Mutations in a minibinder against a beetle methyltransferase-like protein

The target is a juvenile hormone acid O-methyltransferase-like protein from the beetle Zophobas morio, and the sequence used may represent a single domain. The site consists of the edge and face of a β-sheet, together with neighbouring helices and loops. Every structure and binding effect described here is computed, and none has been measured.

Target sequence: MRNIFTLLKPGGNLFASVIVDSALFEICDNMTKKQKWPPAMVHFKINPYRGVDKPEAKLRFFLEQAGFDVQFCKFEERTYIFDGFRHFLDFALAIVPVLNVASQNKQVQFVEDFTRETRNADKLSIKKSGGGEKVVMSYSVLVVCASRA

Starting binder, 91 residues: SFFDGFYIIIVPLPSKVSKKEVEKFIKEAYKIYEKHKEKIDLYGGLSGLAVERSKDNVIVAVIMLYPKSKEKDVDKYIKELKELFKKYQKK

Predicted complex (target, then binder):
Amino acid sequence: MRNIFTLLKPGGNLFASVIVDSALFEICDNMTKKQKWPPAMVHFKINPYRGVDKPEAKLRFFLEQAGFDVQFCKFEERTYIFDGFRHFLDFALAIVPVLNVASQNKQVQFVEDFTRETRNADKLSIKKSGGGEKVVMSYSVLVVCASRA
Amino acid sequence: SFFDGFYIIIVPLPSKVSKKEVEKFIKEAYKIYEKHKEKIDLYGGLSGLAVERSKDNVIVAVIMLYPKSKEKDVDKYIKELKELFKKYQKK
């Protein structure tokens, strides 16, 4: 992350976005607490702005100290609605490393444990309606636009 | 590292593209990002677009890190950015 900003020469312009937190990160954290699931198997390195108070102010300050003129730096809280639990599960399996690094038996156990842990996630809710099940995921993103003088 | 998809485009723009035109280009690129942001930010990783100006050249670089399983969504966003690049590359 930091290296991308240092590549911008004076007079250059940049915008960038990066996920900070999500219900997926919360679920994977809960799974690692049980010591059955090492962090390398279920999620990536934690974003350094995750859990930071006013993370947009911290990023703005870092960029200004590095000589950037910051046009905007936003911390956006977003929701995404999956069309059923299977849709959410497919999304999670596309991101977590377990399919690439674990045996088929471990992958089955991951799905079982992951499904169980969704009940404990504050950033995920499952809503039932007459048209079917919806899974609502909260996540957050930093979006920045800056130029280097 | 799980982000095993990497995308980089480096595109020259005419040296006569002014500073104000670069600002306009950035605003238009941001609108394209806004259209796709839920898909490209949802998967994690990094997305960024930079414009470098020198005395002789204006260069646009787009850099993305993403899980390869989501390359379709990245490709749709990149395709739209490429159409914008063509608008500023016209003679």
């Amino acid at each position: 992350m930091r290296n991308i900003f240092t590549l911008l020469k004076p007079g250059g312009n940049l915008f960038a976005s990066v996920i900070v937190d999500s219900a997926l990160f919360e679920i994977c954290d809960n799974m690692t607490k049980k010591q059955k699931w090492p962090p390398a198997m279920v999620h990536f390195k934690i974003n350094p702005y995750r859990g930071v108070d006013k993370p947009e102010a911290k990023l703005r300050f870092f960029l200004e100290q590095a000589g950037f003129d910051v046009q905007f730096c936003k911390f956006e809280e977003r929701t995404y609605i999956f069309d059923g639990f299977r849709h959410f599960l497919d999304f999670a399996l596309a991101i977590v490393p377990v399919l690439n690094v674990a045996s088929q038996n471990k992958q089955v156990q991951f799905v079982e444990d992951f499904t169980r842990e969704t009940r404990n996630a504050d950033k995920l809710s499952i809503k039932k309606s007459g048209g079917g099940e919806k899974v609502v995921m909260s996540y957050s993103v930093l979006v920045v636009c800056a130029s280097r003088a | 590292s799980f982000f095993d998809g990497f995308y980089i485009i480096i595109v020259p723009l005419p040296s006569k593209v002014s500073k104000k035109e670069v600002e306009k280009f950035i605003k238009e690129a941001y609108k394209i990002y806004e259209k796709h942001k839920e898909k490209i930010d949802l998967y994690g990783g990094l997305s960024g677009l930079a414009v470098e100006r020198s005395k002789d050249n204006v260069i646009v670089a787009v850099i993305m890190l993403y899980p390869k399983s989501k390359e379709k969504d990245v490709d749709k966003y990149i395709k739209e950015l490429k159409e914008l690049f063509k608008k500023y590359q016209k003679k």

In the starting model, the binder's second strand pairs with the target's edge strand through backbone hydrogen bonds to N13, F15 and S17. The binder's first helix lies across the sheet, meeting the target's aromatic F15, F72, Y80 and F91 and its charged K74, E76 and R78. All mutations are in the binder, and each variant is built on and compared with the running best, initially the starting design.

The first variant, E38H, gives a large predicted loss. The original glutamate, in the first helix, only grazes target T79, Y80 and Y139, yet with histidine the binder cannot be placed confidently. Such light contacts do not explain the result.

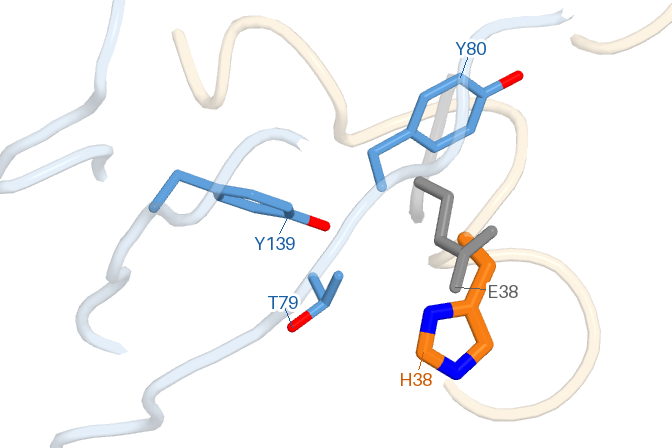
E38H near target T79, Y80 and Y139, with the old side chain in gray, the new one in orange and target residues in blue. In every panel, a dashed line is a polar contact in that particular model; a bond that most other predictions lack is treated as absent in the text.

With F3D/K37E, the design is expected to be a much weaker binder, and its placement is uncertain. Binder F3, in the N-terminal loop, has no consistent partner, whereas K37 forms a salt bridge with target E76 and rests against R78. Reversing that charge plausibly turns attraction to E76 into repulsion, although F3D may also contribute.

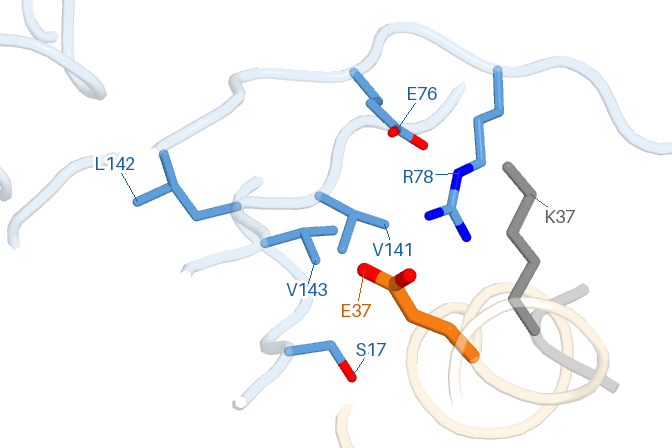
K37E, laid onto the earlier design's pose, with target E76 and R78.

E23K/E52Q comes out ahead in the prediction and becomes the running best. Helix position 23 makes no lasting contact with either side chain. In the second strand, glutamine 52 keeps the glutamate's hydrogen bond to the backbone of target K9 and adds one to that of P10, while giving up packing on L8. Binder A50 also settles against target L14. An amide can donate hydrogen bonds to backbone carbonyls, which may suit this loop, but the two mutations are not separated.

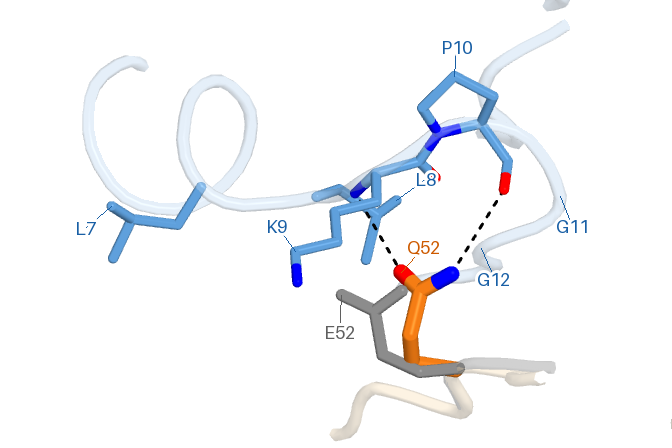
E52Q beside target L8, K9 and P10.

Q52N brings a large predicted loss. The shorter amide bonds to the backbone of target L7 and K9 rather than K9 and P10, and binder A50 loses its contact with target L14. Reach therefore seems to matter as well as the functional group.

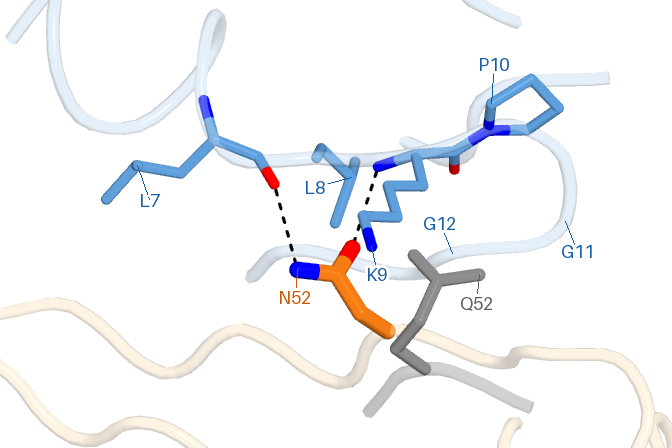
Q52N beside target L7, L8, K9 and P10.

E38P falls far behind in the prediction. The glutamate packs against target Y80 in the running best, while the proline variant has no reliable placement. Proline lacks a backbone NH and may disrupt the helix, though that would not explain the earlier histidine result.

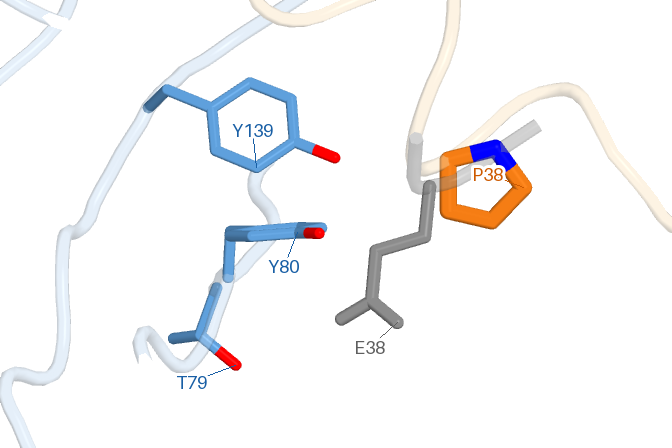
E38P near target T79, Y80 and Y139.

For K37Q/L49V/P67Y, the predicted loss is again large, and no convincing complex forms. Glutamine cannot preserve the salt bridge from binder K37 to target E76. Binder L49 pairs with and packs on target F15, and P67, in the third strand, brushes target A94 and I95. The missing salt bridge is a plausible cause, but any of the three changes could be involved.

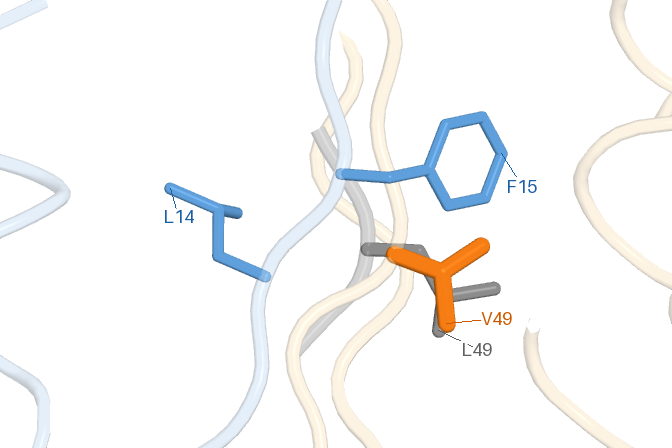
L49V beside target L14 and F15.

Y43T is expected to be a weaker binder. The helix tyrosine lies against target F91, whereas threonine only skims target I95. The small side chain probably leaves this hydrophobic patch poorly covered.

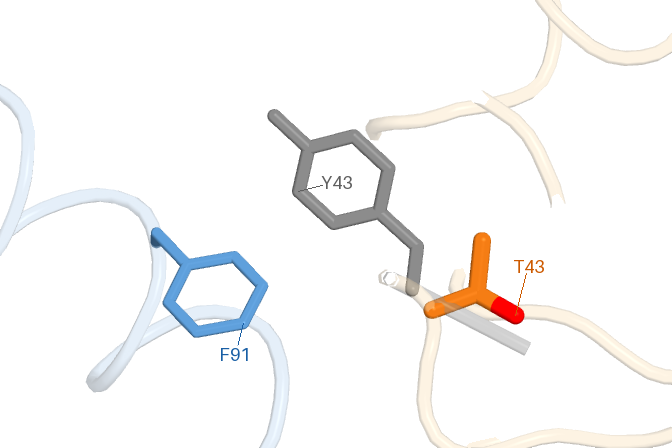
Y43T beside target F91.

F3N yields a predicted gain and is carried into the running best. The phenylalanine has no regular partner, and asparagine makes only a glancing contact with target A94. A polar residue may be more comfortable in this loop, but the contacts offer no clear explanation.

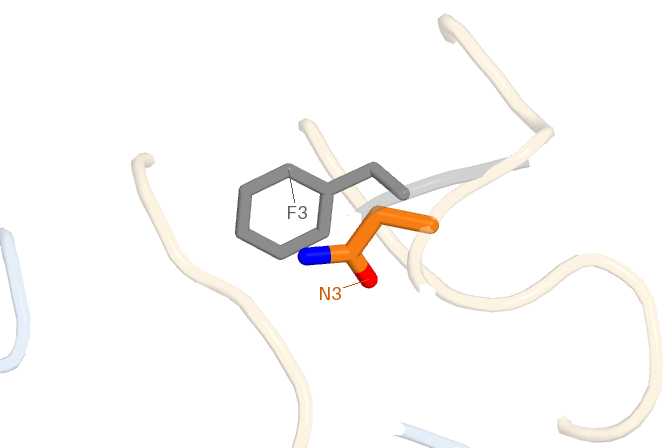
F3N, with no target residue close enough to be drawn.

D41N comes out far behind in the prediction. The helix aspartate hydrogen-bonds to target S17, packs on V141 and forms a salt bridge with R78. Asparagine keeps all these partners, but the salt bridge becomes a neutral hydrogen bond, and binder A29 and Y30 lose packing on target F15 and V143, respectively. Since the two side chains are so similar in shape, the negative charge appears to be what matters.

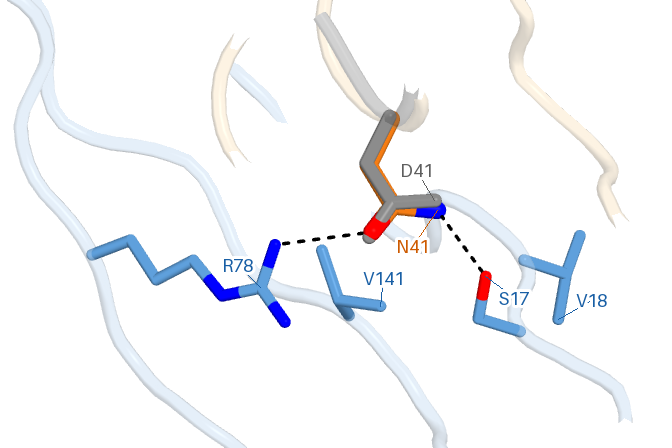
D41N among target S17, R78 and V141.

A large predicted loss follows from K39L. The helix lysine hardly meets target Y80, and leucine finds no stable partner. Nearby, the salt bridge between binder K37 and target E76 disappears, so the effect may be indirect. A new hydrogen bond from binder N3 to target N100 apparently does not compensate.

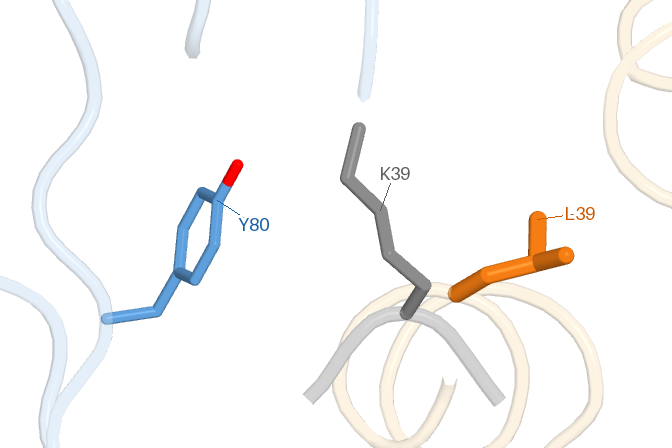
K39L near target Y80.

Y30K is expected to be a far weaker binder. The helix tyrosine covers target F15, F72 and V143 and hydrogen-bonds to K74, while lysine retains only the F15 contact. A flexible, charged chain is probably a poor substitute for a ring on this largely nonpolar surface, especially near the target's own lysine.

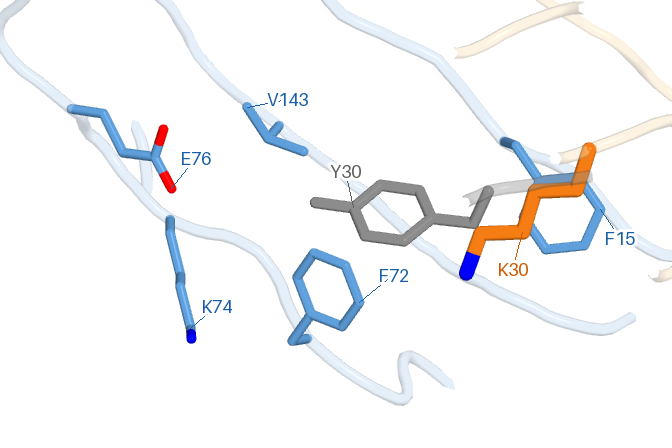
Y30K among target F15, F72, K74 and V143.

G48N also produces a large predicted loss. The glycine, in the second strand, sits lightly against target F15 and A16. Asparagine packs on A16, but binder S47 loses its side-chain hydrogen bond to target S17, and binder A29 and Y30 lose some packing on the sheet. A polar amide may be ill suited to these nonpolar surroundings.

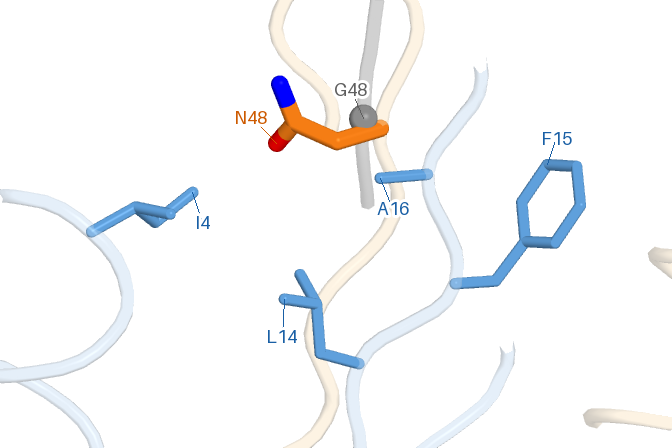
G48N near target I4, F15 and A16.

D41N/G48V lands far behind in the prediction. Valine 48 gains a hydrophobic contact with target I4, but asparagine 41 keeps only its bond to target S17 and no longer engages R78. D41N alone already gives a large predicted loss, so this variant says little about the valine.

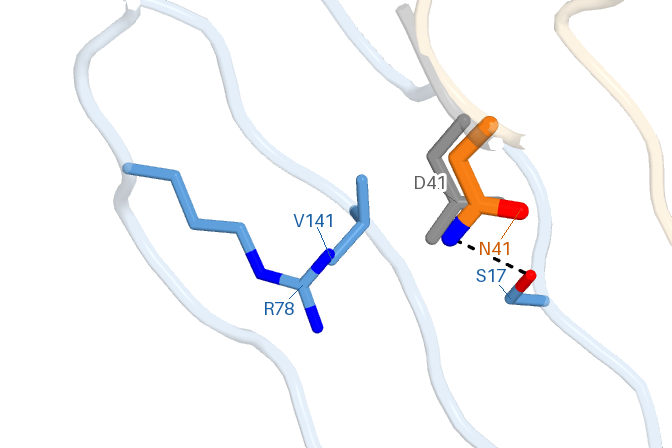
D41N with target S17, R78 and V141.

With K37R/E38R/L42Q, the predicted loss is large and the binder has no dependable position. Arginine preserves the charge at 37, but position 38 reverses its charge, and a polar amide replaces the leucine that packs on target Y80 and F91. Either change could be unfavourable, as could the bulkier arginine beside target R78.

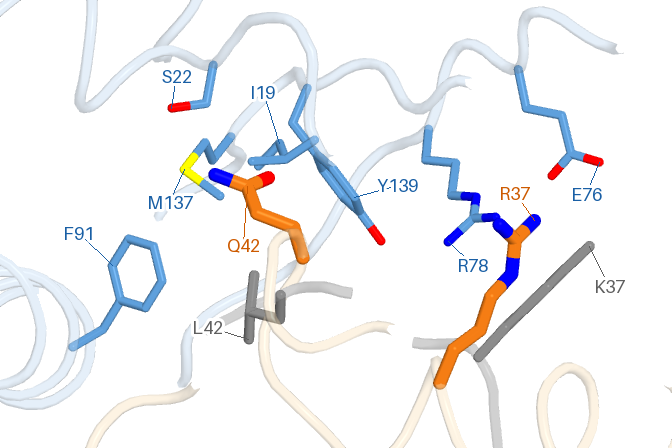
L42Q and K37R, laid onto the earlier design's pose, with target E76, R78 and F91.

L49F/A50W comes out behind in the prediction. Phenylalanine 49 preserves both backbone pairing and packing with target F15, while tryptophan 50 reaches target L7 and L8 in place of L14. Binder A29 and Y30 lose their contacts with target F15 and V143, suggesting that the added bulk on the strand disturbs the seating of the helix.

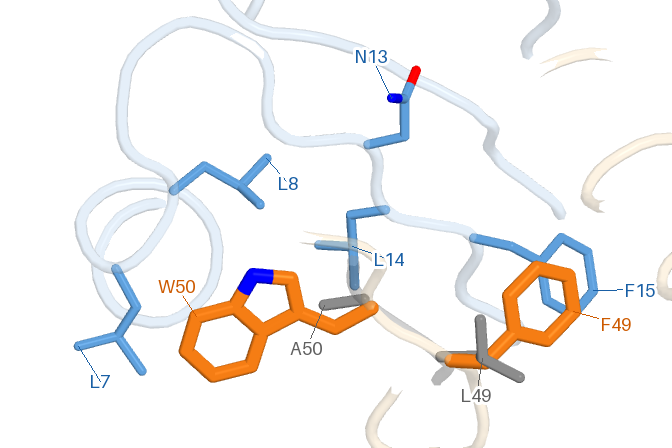
A50W and L49F beside target L7, L8, L14 and F15.

G45K/G48V/L49V gives a predicted gain and becomes the running best. Lysine 45 packs on target F44, where glycine only grazed V18 and I19. Valine 48 reaches target I4, and valine 49 maintains the leucine's interactions with target F15. Binder S47 loses its side-chain bond to target S17, but binder N3 now hydrogen-bonds to target N100 and the backbone of A94 and V96. Valine favours β-strands and may steady the paired edge, although no single mutation can be credited. Both valines occurred in variants with predicted losses, so their effect has to be judged in context.

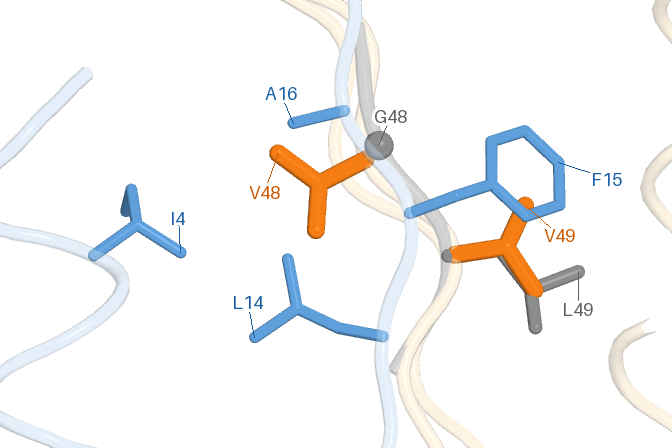
L49V and G48V beside target I4, L14, F15 and A16.

K45R leaves predicted binding essentially unchanged and is not retained. Arginine exchanges the lysine's packing on target F44 for light contacts spread over that residue and others, including I19. Either long, basic side chain seems acceptable here.

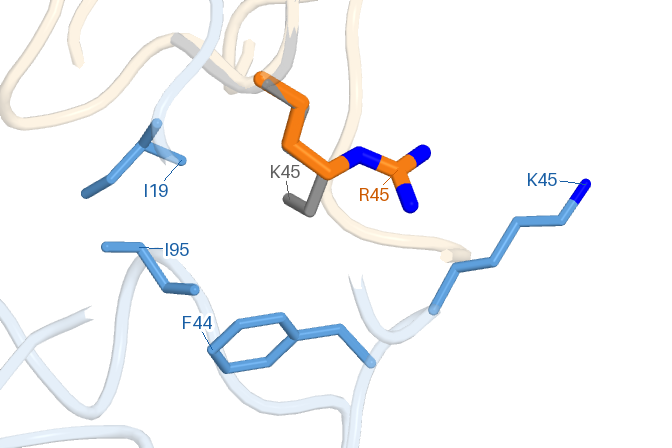
Binder K45R near the target's I19, F44, K45 and I95.

Y33W/L42V is expected to be a much weaker binder and cannot be positioned with confidence. Binder Y33 packs on target F15 and S17 and hydrogen-bonds to R78, while L42 lies against target Y80, F82 and F91. Tryptophan lacks the hydroxyl, and valine is shorter and less suited to a helix, so either could be responsible.

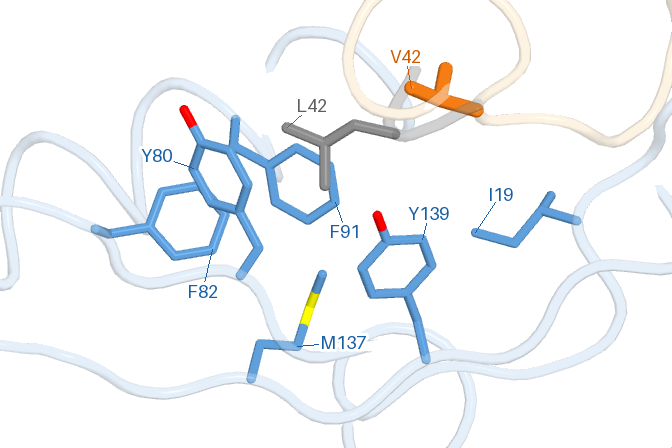
L42V, laid onto the earlier design's pose, with target Y80, F82 and F91.

For L46S/Q52E, the prediction is a large loss. Serine gives up the leucine's packing on target I4, and glutamate still touches target K9 but loses the glutamine's backbone hydrogen bonds. The binder shifts, and its N3 loses the bonds to target A94 and V96. Both ends of the strand seem less well anchored, though the contribution of each is unresolved.

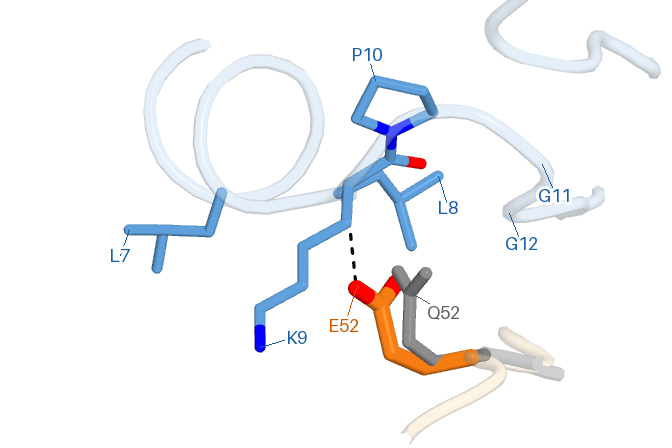
Q52E beside target K9 and P10.

The best design overall carries F3N/E23K/G45K/G48V/L49V/E52Q. It shows a large predicted gain over the start and has a confidently modelled interface, in which binder K23 now hydrogen-bonds to target N13.

Final binder sequence: SFNDGFYIIIVPLPSKVSKKEVKKFIKEAYKIYEKHKEKIDLYGKLSVVAVQRSKDNVIVAVIMLYPKSKEKDVDKYIKELKELFKKYQKK

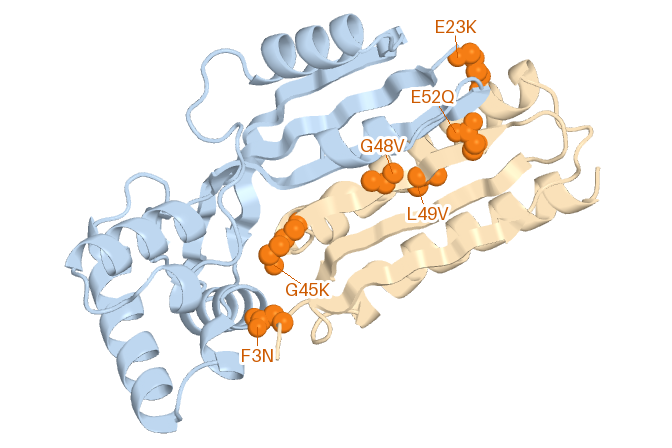
The whole final complex, with the target in pale blue, the binder in pale orange and side chains that differ from the start as orange spheres.

Against this target, the predictions favour a strand paired along target G11 to S17 and a helix that matches the sheet's aromatic and charged patches. On the binder's helix, the clearest preferences are aspartate at 41 for target R78, tyrosine at 30 for F15, F72 and K74, and tyrosine at 43 for F91. Combined mutations suggest keeping Y33, K37 and L42 as well. The favoured strand has nonpolar residues of modest size at 46 and 48 to 50, a long basic side chain at 45, and glutamine at 52 to reach the target's loop backbone. Asparagine is preferred to phenylalanine at loop position 3. The predictions argue against neutralising D41, shortening Q52, placing asparagine at 48 or putting bulky rings at both 49 and 50. They also advise caution at binder E38 and K39, where every substitution tried accompanies a large predicted loss despite their sparse contacts.